The target was an acyl-CoA thioesterase from Brevibacillus: MEHVFETIVRSTEVDMIGHLNNAKYLEYMEWGRVDWMGQAGLSLQEIQGRGILPVVVNINVNYRKEVLLGERIKVVSRPLRCGGKSFVIRHELFNQAGVMVCDADATMVMIDAKTRRATVPPEEISRLYADQLSVNQPSVR

The starting binder was this antibody Fv, its heavy (H:) and light (L:) chains each numbered sequentially: VH: EVQLLESGGGLVQPGGSLRLSCAASGFISVTDTLGWVRQAPGKGLEWVSSIVLIWDNSYYADSVKGRFTISRDNSKNTLYLQMNSLRAEDTAVYYCAKFVYTRYGGGFFYWGQGTLVTVSS VL: DIQMTQSPSSLSASVGDRVTITCRASQYISDDLNWYQQKPGKAPKLLIYSADNLRSGVPSRFSGSGSGTDFTLTISSLQPEDFATYYCQQSDTYPWTFGQGTKVEIK

Predicted starting complex, target first:
Amino acid sequence: MEHVFETIVRSTEVDMIGHLNNAKYLEYMEWGRVDWMGQAGLSLQEIQGRGILPVVVNINVNYRKEVLLGERIKVVSRPLRCGGKSFVIRHELFNQAGVMVCDADATMVMIDAKTRRATVPPEEISRLYADQLSVNQPSVR
Amino acid sequence: EVQLLESGGGLVQPGGSLRLSCAASGFISVTDTLGWVRQAPGKGLEWVSSIVLIWDNSYYADSVKGRFTISRDNSKNTLYLQMNSLRAEDTAVYYCAKFVYTRYGGGFFYWGQGTLVTVSS
Amino acid sequence: DIQMTQSPSSLSASVGDRVTITCRASQYISDDLNWYQQKPGKAPKLLIYSADNLRSGVPSRFSGSGSGTDFTLTISSLQPEDFATYYCQQSDTYPWTFGQGTKVEIK
């Protein structure tokens, strides 16, 4: 299931020539992840109450197009793959012309806040990857 | 497996109207763009129109702007092209196509077999 | 509008020849350039997307290169089944545009 999060580029998010700062693309992805996990039952309050911390351990990102002040951006997130303790989220950002301006594969783990060790993802996360297996997309490489 | 099947082509007089349909089967992502590409007899490919699914925005070639309207019916997974004020130069095979973004980029990965539109007196 | 100019418009070559087709955009399109093959009576088939990414199932004798405004499709060793018309297409900016096509004929 694809999750969609919308934002708009604000004046504090652009550089001196009016282009979205490269770090802000990643911040938009994070906002999308937080919104998606909240919809899946893992609000920030729920995560904090369980004593677990979501941590990004790797991001493979491609910056494709500049984005300007006032442009509306949709962040599409979907489960890509999971291992025993890690899970990968694919993020794709689209401008209003439908152009993919940025994409990334974000590798995540859940860390137990007390032990600081990676844990098995909570059921709310694992369920997203189980649902993805039942709705396989065709290979388009 | 994605499949696209066009219908609705035929013979029509100049100034007339015709509506093309494209039945899509298989998975369609909200990130896909659906479009029409035409080819006049003996000529090259010409992009006609696209609908960007995630934004529900439509775009048109200058040659058809104001005369053609692209639309879709999500409940039937069907793309339409309403063609009004048809001219002889609109005579072509019309292909329905799906533009897909992958991690490596985007392209028209899926095409229908085409439907012939002939505009003639 | 972005004009796409292919060269040559047609060519004849022998089986085994190296074939090169060029495509020039009238303005910068980064790597948003796709190549399609079309055989008579058939729909186009995507070969290469985003300048140099070979679609799965396309023979490795096909390759693409370039970025910005100048792009090239290469067939390293022409085969009889490669008789077709080849089109480039930019997907950087609407309206999307195709090159005029290059017809490849086998001698």
């Amino acid at each position: 299931m694809e999750h969609v999060f919308e934002t708009i580029v604000r004046s504090t998010e652009v550089d001196m020539i009016g282009h979205l700062n490269n770090a802000k693309y990643l911040e938009y992805m994070e906002w999308g992840r937080v919104d998606w996990m909240g919809q899946a039952g893992l609000s920030l309050q729920e995560i904090q109450g369980r004593g677990i911390l979501p941590v990004v351990v790797n991001i493979n990102v491609n910056y494709r197009k500049e984005v300007l002040l006032g442009e509306r951006i949709k962040v599409v997130s979907r489960p890509l793959r999971c291992g025993g303790k890690s899970f990968v989220i694919r993020h794709e950002l689209f401008n209003q012309a439908g152009v993919m301006v940025c994409d990334a594969d974000a590798t995540m783990v859940m860390i137990d806040a007390k032990t600081r060790r990676a844990t098995v993802p909570p059921e709310e996360i694992s369920r997203l990857y189980a649902d993805q297996l039942s709705v396989n997309q065709p290979s388009v490489r | 497996e994605v499949q696209l099947l066009e219908s609705g082509g035929g013979l029509v007089q100049p100034g007339g109207s015709l509506r093309l349909s494209c039945a899509a089967s298989g998975f369609i992502s909200v990130t896909d763009t659906l479009g029409w590409v035409r080819q006049a007899p003996g000529k090259g490919l010409e992009w006609v129109s696209s609908i960007v699914l995630i934004w529900d925005n439509s775009y048109y070639a200058d040659s058809v702007k104001g005369r053609f309207t692209i639309s879709r019916d999500n409940s039937k997974n069907t793309l339409y092209l309403q063609m009004n004020s048809l001219r002889a130069e609109d005579t072509a095979v019309y292909y329905c196509a799906k533009f897909v973004y992958t991690r490596y980029g985007g392209g028209f990965f899926y095409w229908g077999q085409g439907t012939l539109v002939t505009v003639s007196s | 509008d972005i004009q796409m100019t292919q060269s040559p418009s047609s060519l004849s070559a022998s089986v085994g020849d190296r074939v090169t087709i060029t495509c020039r955009a009238s303005q910068y399109i980064s790597d948003d350039l796709n190549w399609y093959q079309q055989k008579p009576g058939k729909a186009p088939k995507l070969l290469i997307y985003s300048a140099d990414n070979l679609r799965s199932g396309v023979p490795s004798r096909f390759s693409g290169s370039g970025s910005g405004t100048d792009f090239t499709l290469t067939i390293s060793s022409l085969q009889p089944e490669d008789f077709a018309t080849y089109y480039c297409q930019q997907s950087d900016t609407y309206p999307w545009t195709f090159g005029q096509g290059t017809k490849v004929e086998i001698k």

Every structure and every effect on binding here was computed, and none has been tested at the bench.

We began with H:Y104R, which was predicted to leave the stability of the complex about the same. H:Tyr104, in CDR-H3, had rested against the target's Arg141 and hydrogen-bonded to it, whereas the arginine only grazed target Arg64. Other contacts with the target's C-terminal tail, at Val140 and Arg141, disappeared too. Losing them at so little cost suggested that the tail contributed little. The starting design remained the parent sequence, the one on which the next mutation was made.

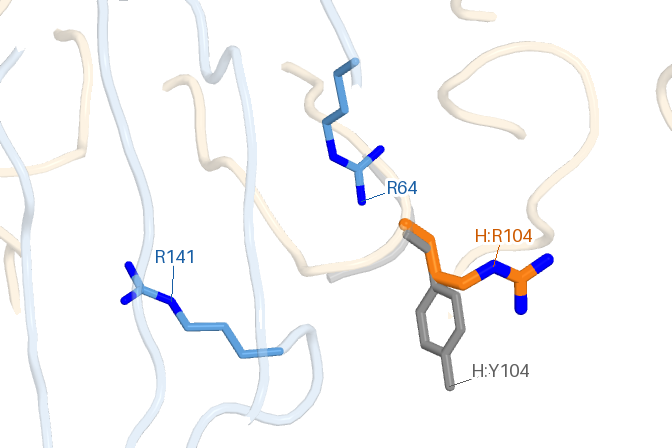
H:Y104R near target Arg64 and Arg141, with the old side chain in gray, the new one in orange and target residues in blue. In every panel, a dashed line is a polar contact in that particular model; the text counts only contacts that most of the models share.

Round two moved one residue along to H:G105A, and this was predicted to destabilize the complex. Glycine and alanine both just brushed target Arg64, but neighboring H:Tyr104 left target Arg141 and made a backbone hydrogen bond to Arg64. Those contacts did not clearly explain the penalty. Perhaps the loop needed the backbone freedom of glycine, or had little room for a methyl group. The glycine stayed.

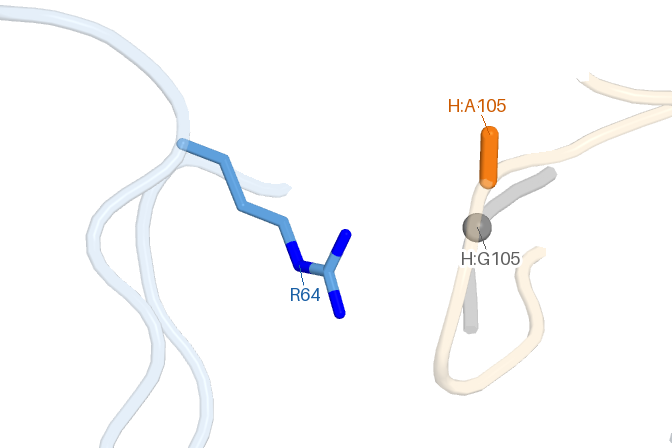
H:G105A beside target Arg64.

In round three, L:Y94I made no appreciable difference to predicted stability. This CDR-L3 tyrosine had only skimmed target Ala97, and the isoleucine found no lasting partner, so the ring appeared to add little. Some heavy-chain contacts with the target's tail fell away again, and the mutation was not kept.

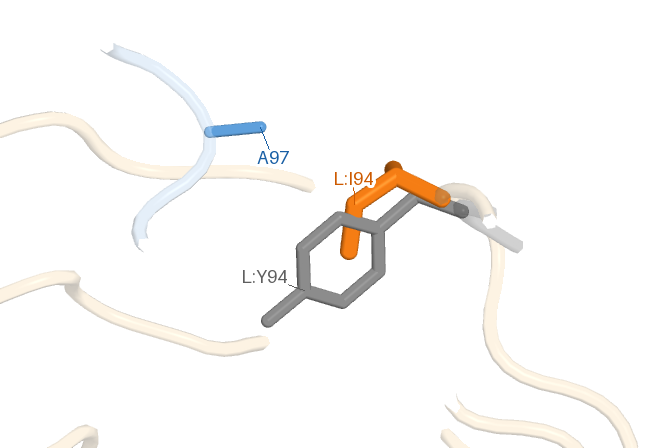
L:Y94I with target Ala97.

Round four, H:S58T, was likewise predicted to be neutral. Neither serine nor threonine at this CDR-H2 position held a contact with the target, so the added methyl group presumably had nothing there to bury itself against. The parent sequence stood.

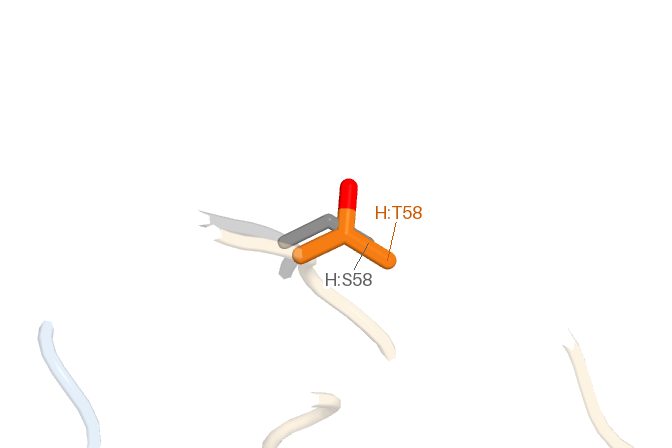
H:S58T, with no target residue near enough to be drawn.

With H:Y104H in round five, the modeled complex was about as stable as before. Histidine kept a ring at this CDR-H3 position, but it gave up the tyrosine's packing and hydrogen bond with target Arg141 and only glanced off target Arg64. Here was another sign that holding Arg141 was optional. The histidine was not carried forward.

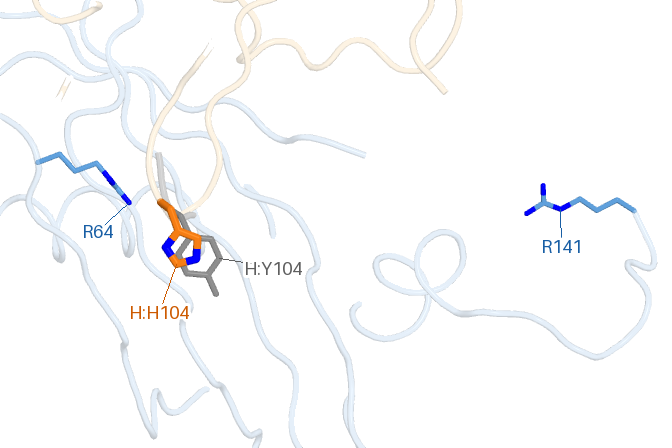
H:Y104H with target Arg64 and Arg141.

Round six brought H:W55E, which was predicted to destabilize the complex greatly. The CDR-H2 tryptophan had lain across the target's Glu6, Arg72, Ile73, Lys74, Asn95 and Gln96, with a hydrogen bond to the Asn95 backbone. Glutamate formed salt bridges with Arg72 and Lys74, but its packing shrank to Lys74 and Gln96.

Why would complementary charges fare so poorly? Arginine and lysine have long hydrocarbon stems that an aromatic ring can cover, while exposed salt bridges must compete with water. The likely lesson was that this patch valued coverage over charge pairing. The mutation was dropped.

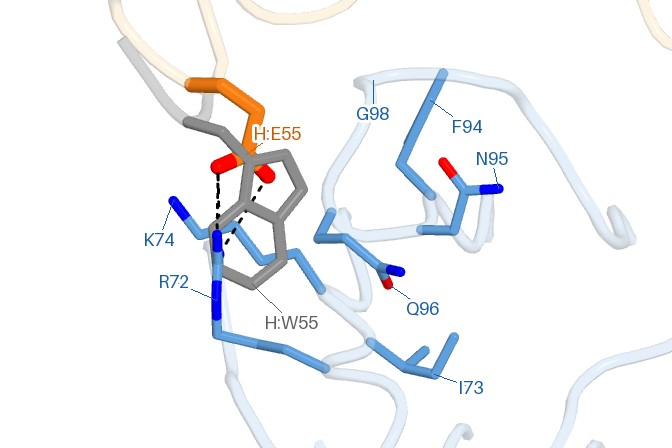
H:W55E among target Arg72, Ile73, Lys74, Asn95 and Gln96.

Round seven combined H:T31M/H:R103H, and the prediction was a large destabilization. In the parent sequence, H:Thr31 of CDR-H1 sat against target Val76 and Phe94. H:Arg103 of CDR-H3 made salt bridges with target Asp103 and Asp105 and a backbone hydrogen bond to target Arg64, despite the like charge of target Arg90 nearby.

The variant could not be placed reliably on the target, so its contacts were unknown. Methionine might have crowded the threonine's site, and a mostly neutral histidine would be a poor partner for the aspartates, but the two effects could not be separated. Neither mutation was kept.

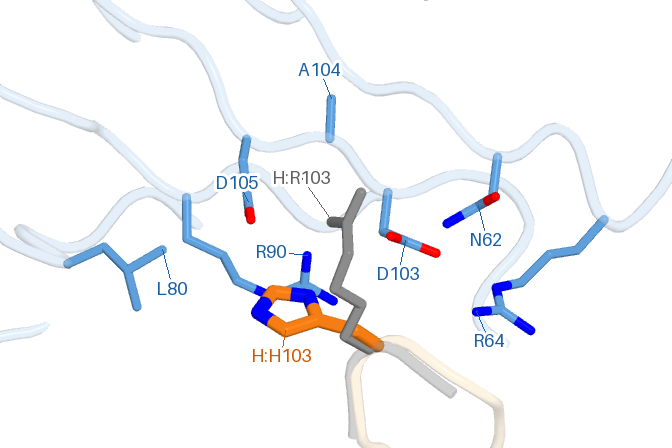
H:R103H, with the variant laid onto the parent sequence's pose, near target Arg64, Arg90, Asp103 and Asp105.

In round eight, H:Y59F/L:Y49H left predicted stability essentially unchanged. Without its hydroxyl, the CDR-H2 ring at H:59 lost a hydrogen bond to the backbone of target Gln96 and leaned on target Ala97 instead. In the framework, L:Tyr49 had touched target Arg141, while histidine made no persistent contact. Parts of CDR-H3 also shifted along the target's tail from Val140 to Pro138. These changes were either minor or offset each other, and the parent sequence was retained.

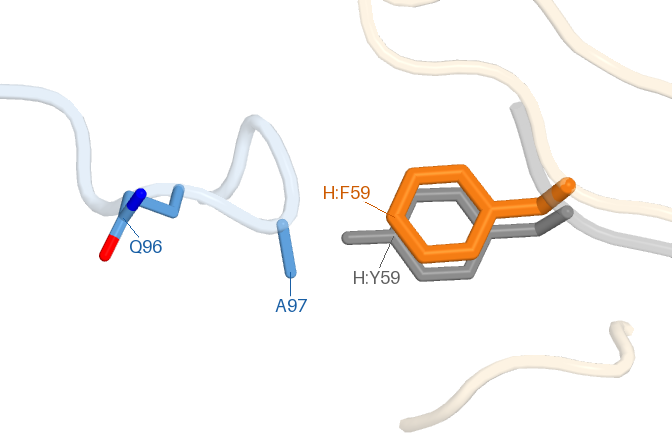
H:Y59F beside target Gln96 and Ala97.

Round nine paired H:Y104R/L:D92G, which was predicted neither to stabilize nor to destabilize the complex appreciably. The arginine again exchanged target Arg141 for a faint touch on target Arg64. Glycine removed the CDR-L3 salt bridge to target Lys65, and the hydrogen bond from L:Ser30 to that lysine went as well. L:Asp32 still paired with Lys65, which may have made the loss tolerable. Both mutations were set aside.

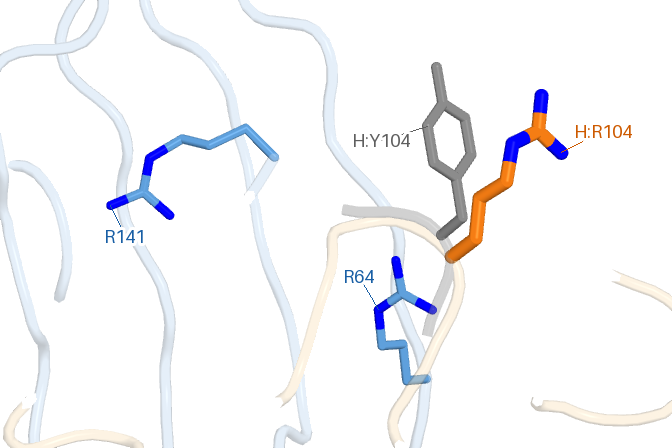
H:Y104R in the double mutant, with target Arg64 and Arg141.

H:G105T, in round ten, was predicted to destabilize the complex severely. Threonine had no more hold on target Arg64 than glycine had, yet contacts changed well beyond it. New hydrogen bonds reached the target's Arg64, Arg78 and Gly98, while H:Phe27 left target Val135 and H:Tyr104 left target Arg141. Since branched threonine cost more than alanine, strain or crowding in CDR-H3 seemed a reasonable inference, and the extra hydrogen bonds evidently did not compensate. The parent sequence kept its glycine.

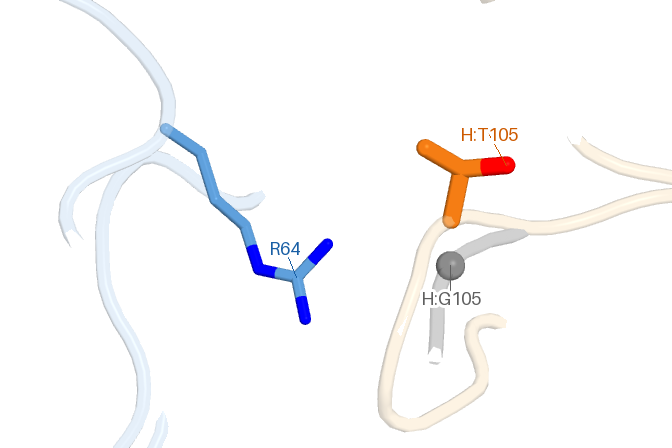
H:G105T next to target Arg64.

Round eleven tried H:T31A/H:G105K, and the modeled complex was again far less stable. Alanine at H:31 kept the contact with target Phe94 but no longer reached Val76. Lysine at H:105 lost even the glancing touch on target Arg64, and H:Asp32 picked up a salt bridge to target Arg141 as H:Tyr104 let go of it. The result fitted a need for glycine at H:105, although the lost Val76 contact could have contributed. The pair was discarded.

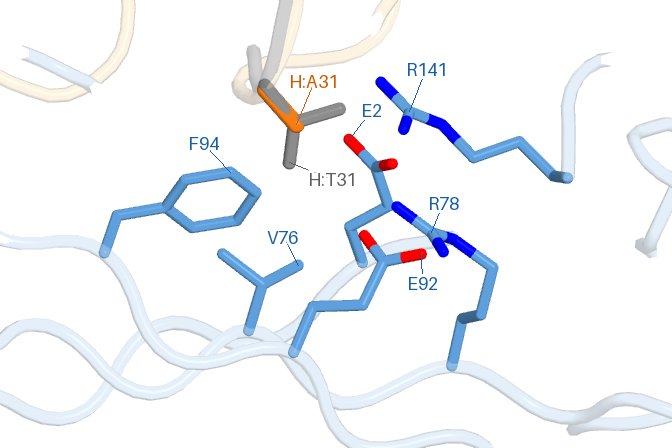
H:T31A with nearby target residues, including Glu2, Val76 and Phe94.

For H:Y104F in round twelve, the prediction was no real change in stability. Phenylalanine still lay against target Arg141, lacking only the hydrogen bond. Tyrosine, arginine, histidine and phenylalanine had now all fared alike at this position, and the parent sequence stayed as it was.

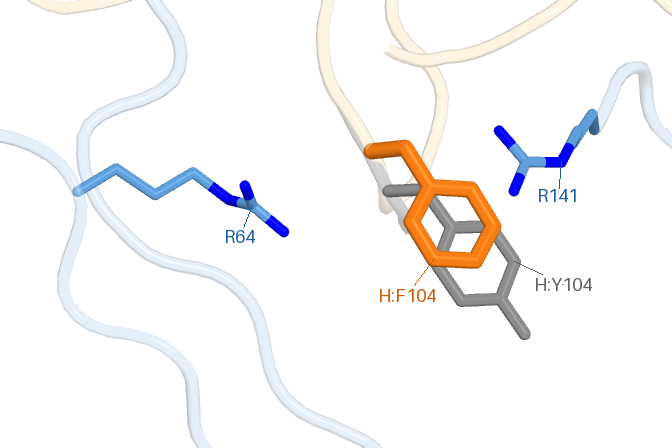
H:Y104F with target Arg64 and Arg141.

Round thirteen brought H:W55F, which was predicted to stabilize the complex. Phenylalanine preserved the packing against target Arg72, Ile73, Lys74, Asn95 and Gln96. It gave up target Glu6 and the hydrogen bond to the Asn95 backbone, and some tail contacts lapsed elsewhere. Contacts alone therefore did not explain the gain. Taken with the glutamate result, it suggested that the patch favored an aromatic ring and accommodated the smaller one more comfortably. This variant became the parent sequence.

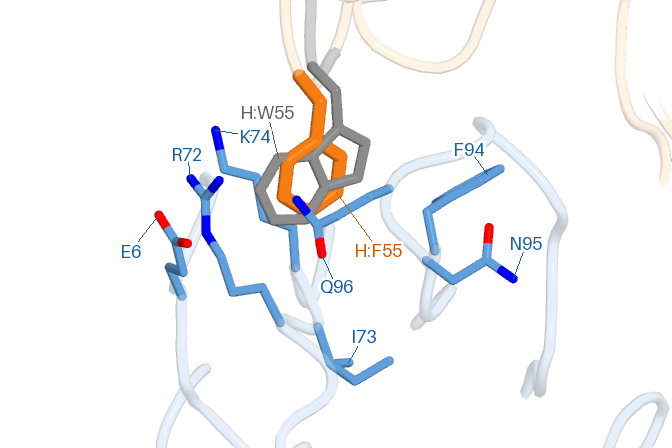
H:W55F among target Glu6, Arg72, Ile73, Lys74, Asn95 and Gln96.

On that background, round fourteen added H:F27H/H:R103Y, a pair predicted to destabilize the complex. In CDR-H1, histidine lost the contact that H:Phe27 had made with target Val135. Tyrosine at H:103 retained the backbone hydrogen bond to target Arg64 and the packing against target Arg90, but could not replace the salt bridge to target Asp105. H:Val30 also came away from target Glu2 and Val76, while H:Tyr59 and L:Tyr94 settled against target Ala97. Either the missing charge or the loosened CDR-H1 could have been responsible, and neither mutation went forward.

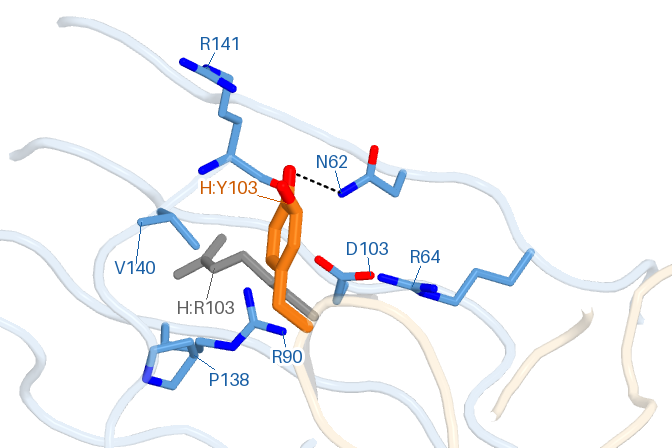
H:R103Y with nearby target residues, including Asn62, Arg64, Arg90 and Asp103.

In round fifteen, H:I54L/H:V100Q was predicted to stabilize the complex relative to the parent sequence. H:Ile54 in CDR-H2 had rested on target Lys74 and Phe94, with a backbone hydrogen bond to Lys74. Leucine kept all of that and also reached target Val4 and Val76. At H:100 in CDR-H3, neither valine nor glutamine steadily touched the target in this background.

Among the surrounding changes, H:Phe55 traded target Ile73 for Phe94, and H:Tyr101 gained a hydrogen bond to the backbone of target Met100. Leucine branches farther from the backbone than isoleucine and plausibly fitted this hydrophobic surface better, but glutamine might have helped by adjusting CDR-H3. Neither was tested alone, and both were kept.

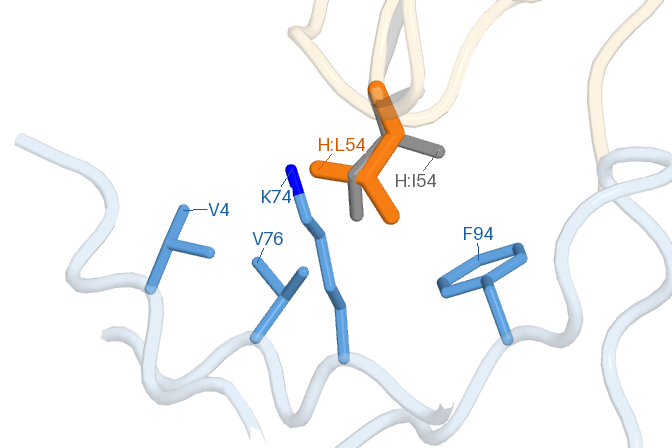
H:I54L with target Val4, Lys74, Val76 and Phe94.

The best design overall thus carried H:I54L/H:W55F/H:V100Q, and it was predicted to form a far more stable complex than the starting antibody, with a confidently modeled interface: VH: EVQLLESGGGLVQPGGSLRLSCAASGFISVTDTLGWVRQAPGKGLEWVSSIVLLFDNSYYADSVKGRFTISRDNSKNTLYLQMNSLRAEDTAVYYCAKFQYTRYGGGFFYWGQGTLVTVSS VL: DIQMTQSPSSLSASVGDRVTITCRASQYISDDLNWYQQKPGKAPKLLIYSADNLRSGVPSRFSGSGSGTDFTLTISSLQPEDFATYYCQQSDTYPWTFGQGTKVEIK

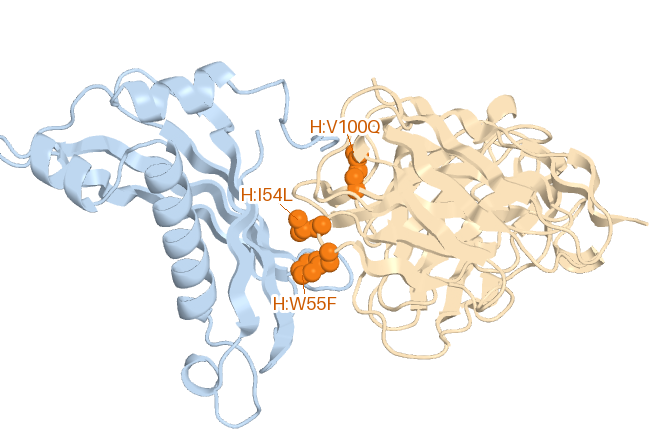
The whole final complex, with the target in pale blue, the binder in pale orange and the side chains that differ from the start as orange spheres.

So what did this target want from a binder? The predictions favored nonpolar coverage of its strands around Val4, Lys74, Val76 and Phe94, and of the adjoining loop from Asn95 to Met100. The clearest preference was for an aromatic ring at H:55, with phenylalanine ahead of tryptophan. Leucine at H:54 was favored in company with glutamine at H:100, while H:Thr31, H:Val52 and H:Tyr101 covered more of the same surface.

Around that center, the favored design placed positive H:Arg103 against target Asp105, acidic light-chain residues against target Lys65, and hydrogen bonds from CDR-H1 to target Glu2 and from H:Asn57 to the backbone of target Gln96. Keeping H:Arg103 looked prudent, though it was only ever replaced alongside another mutation. H:Tyr104, L:Tyr94 and the contacts with the tip of the target's tail appeared to matter little. What the predictions argued against most clearly was trading the ring at H:55 for a negative charge, or putting a side chain where H:Gly105 had none.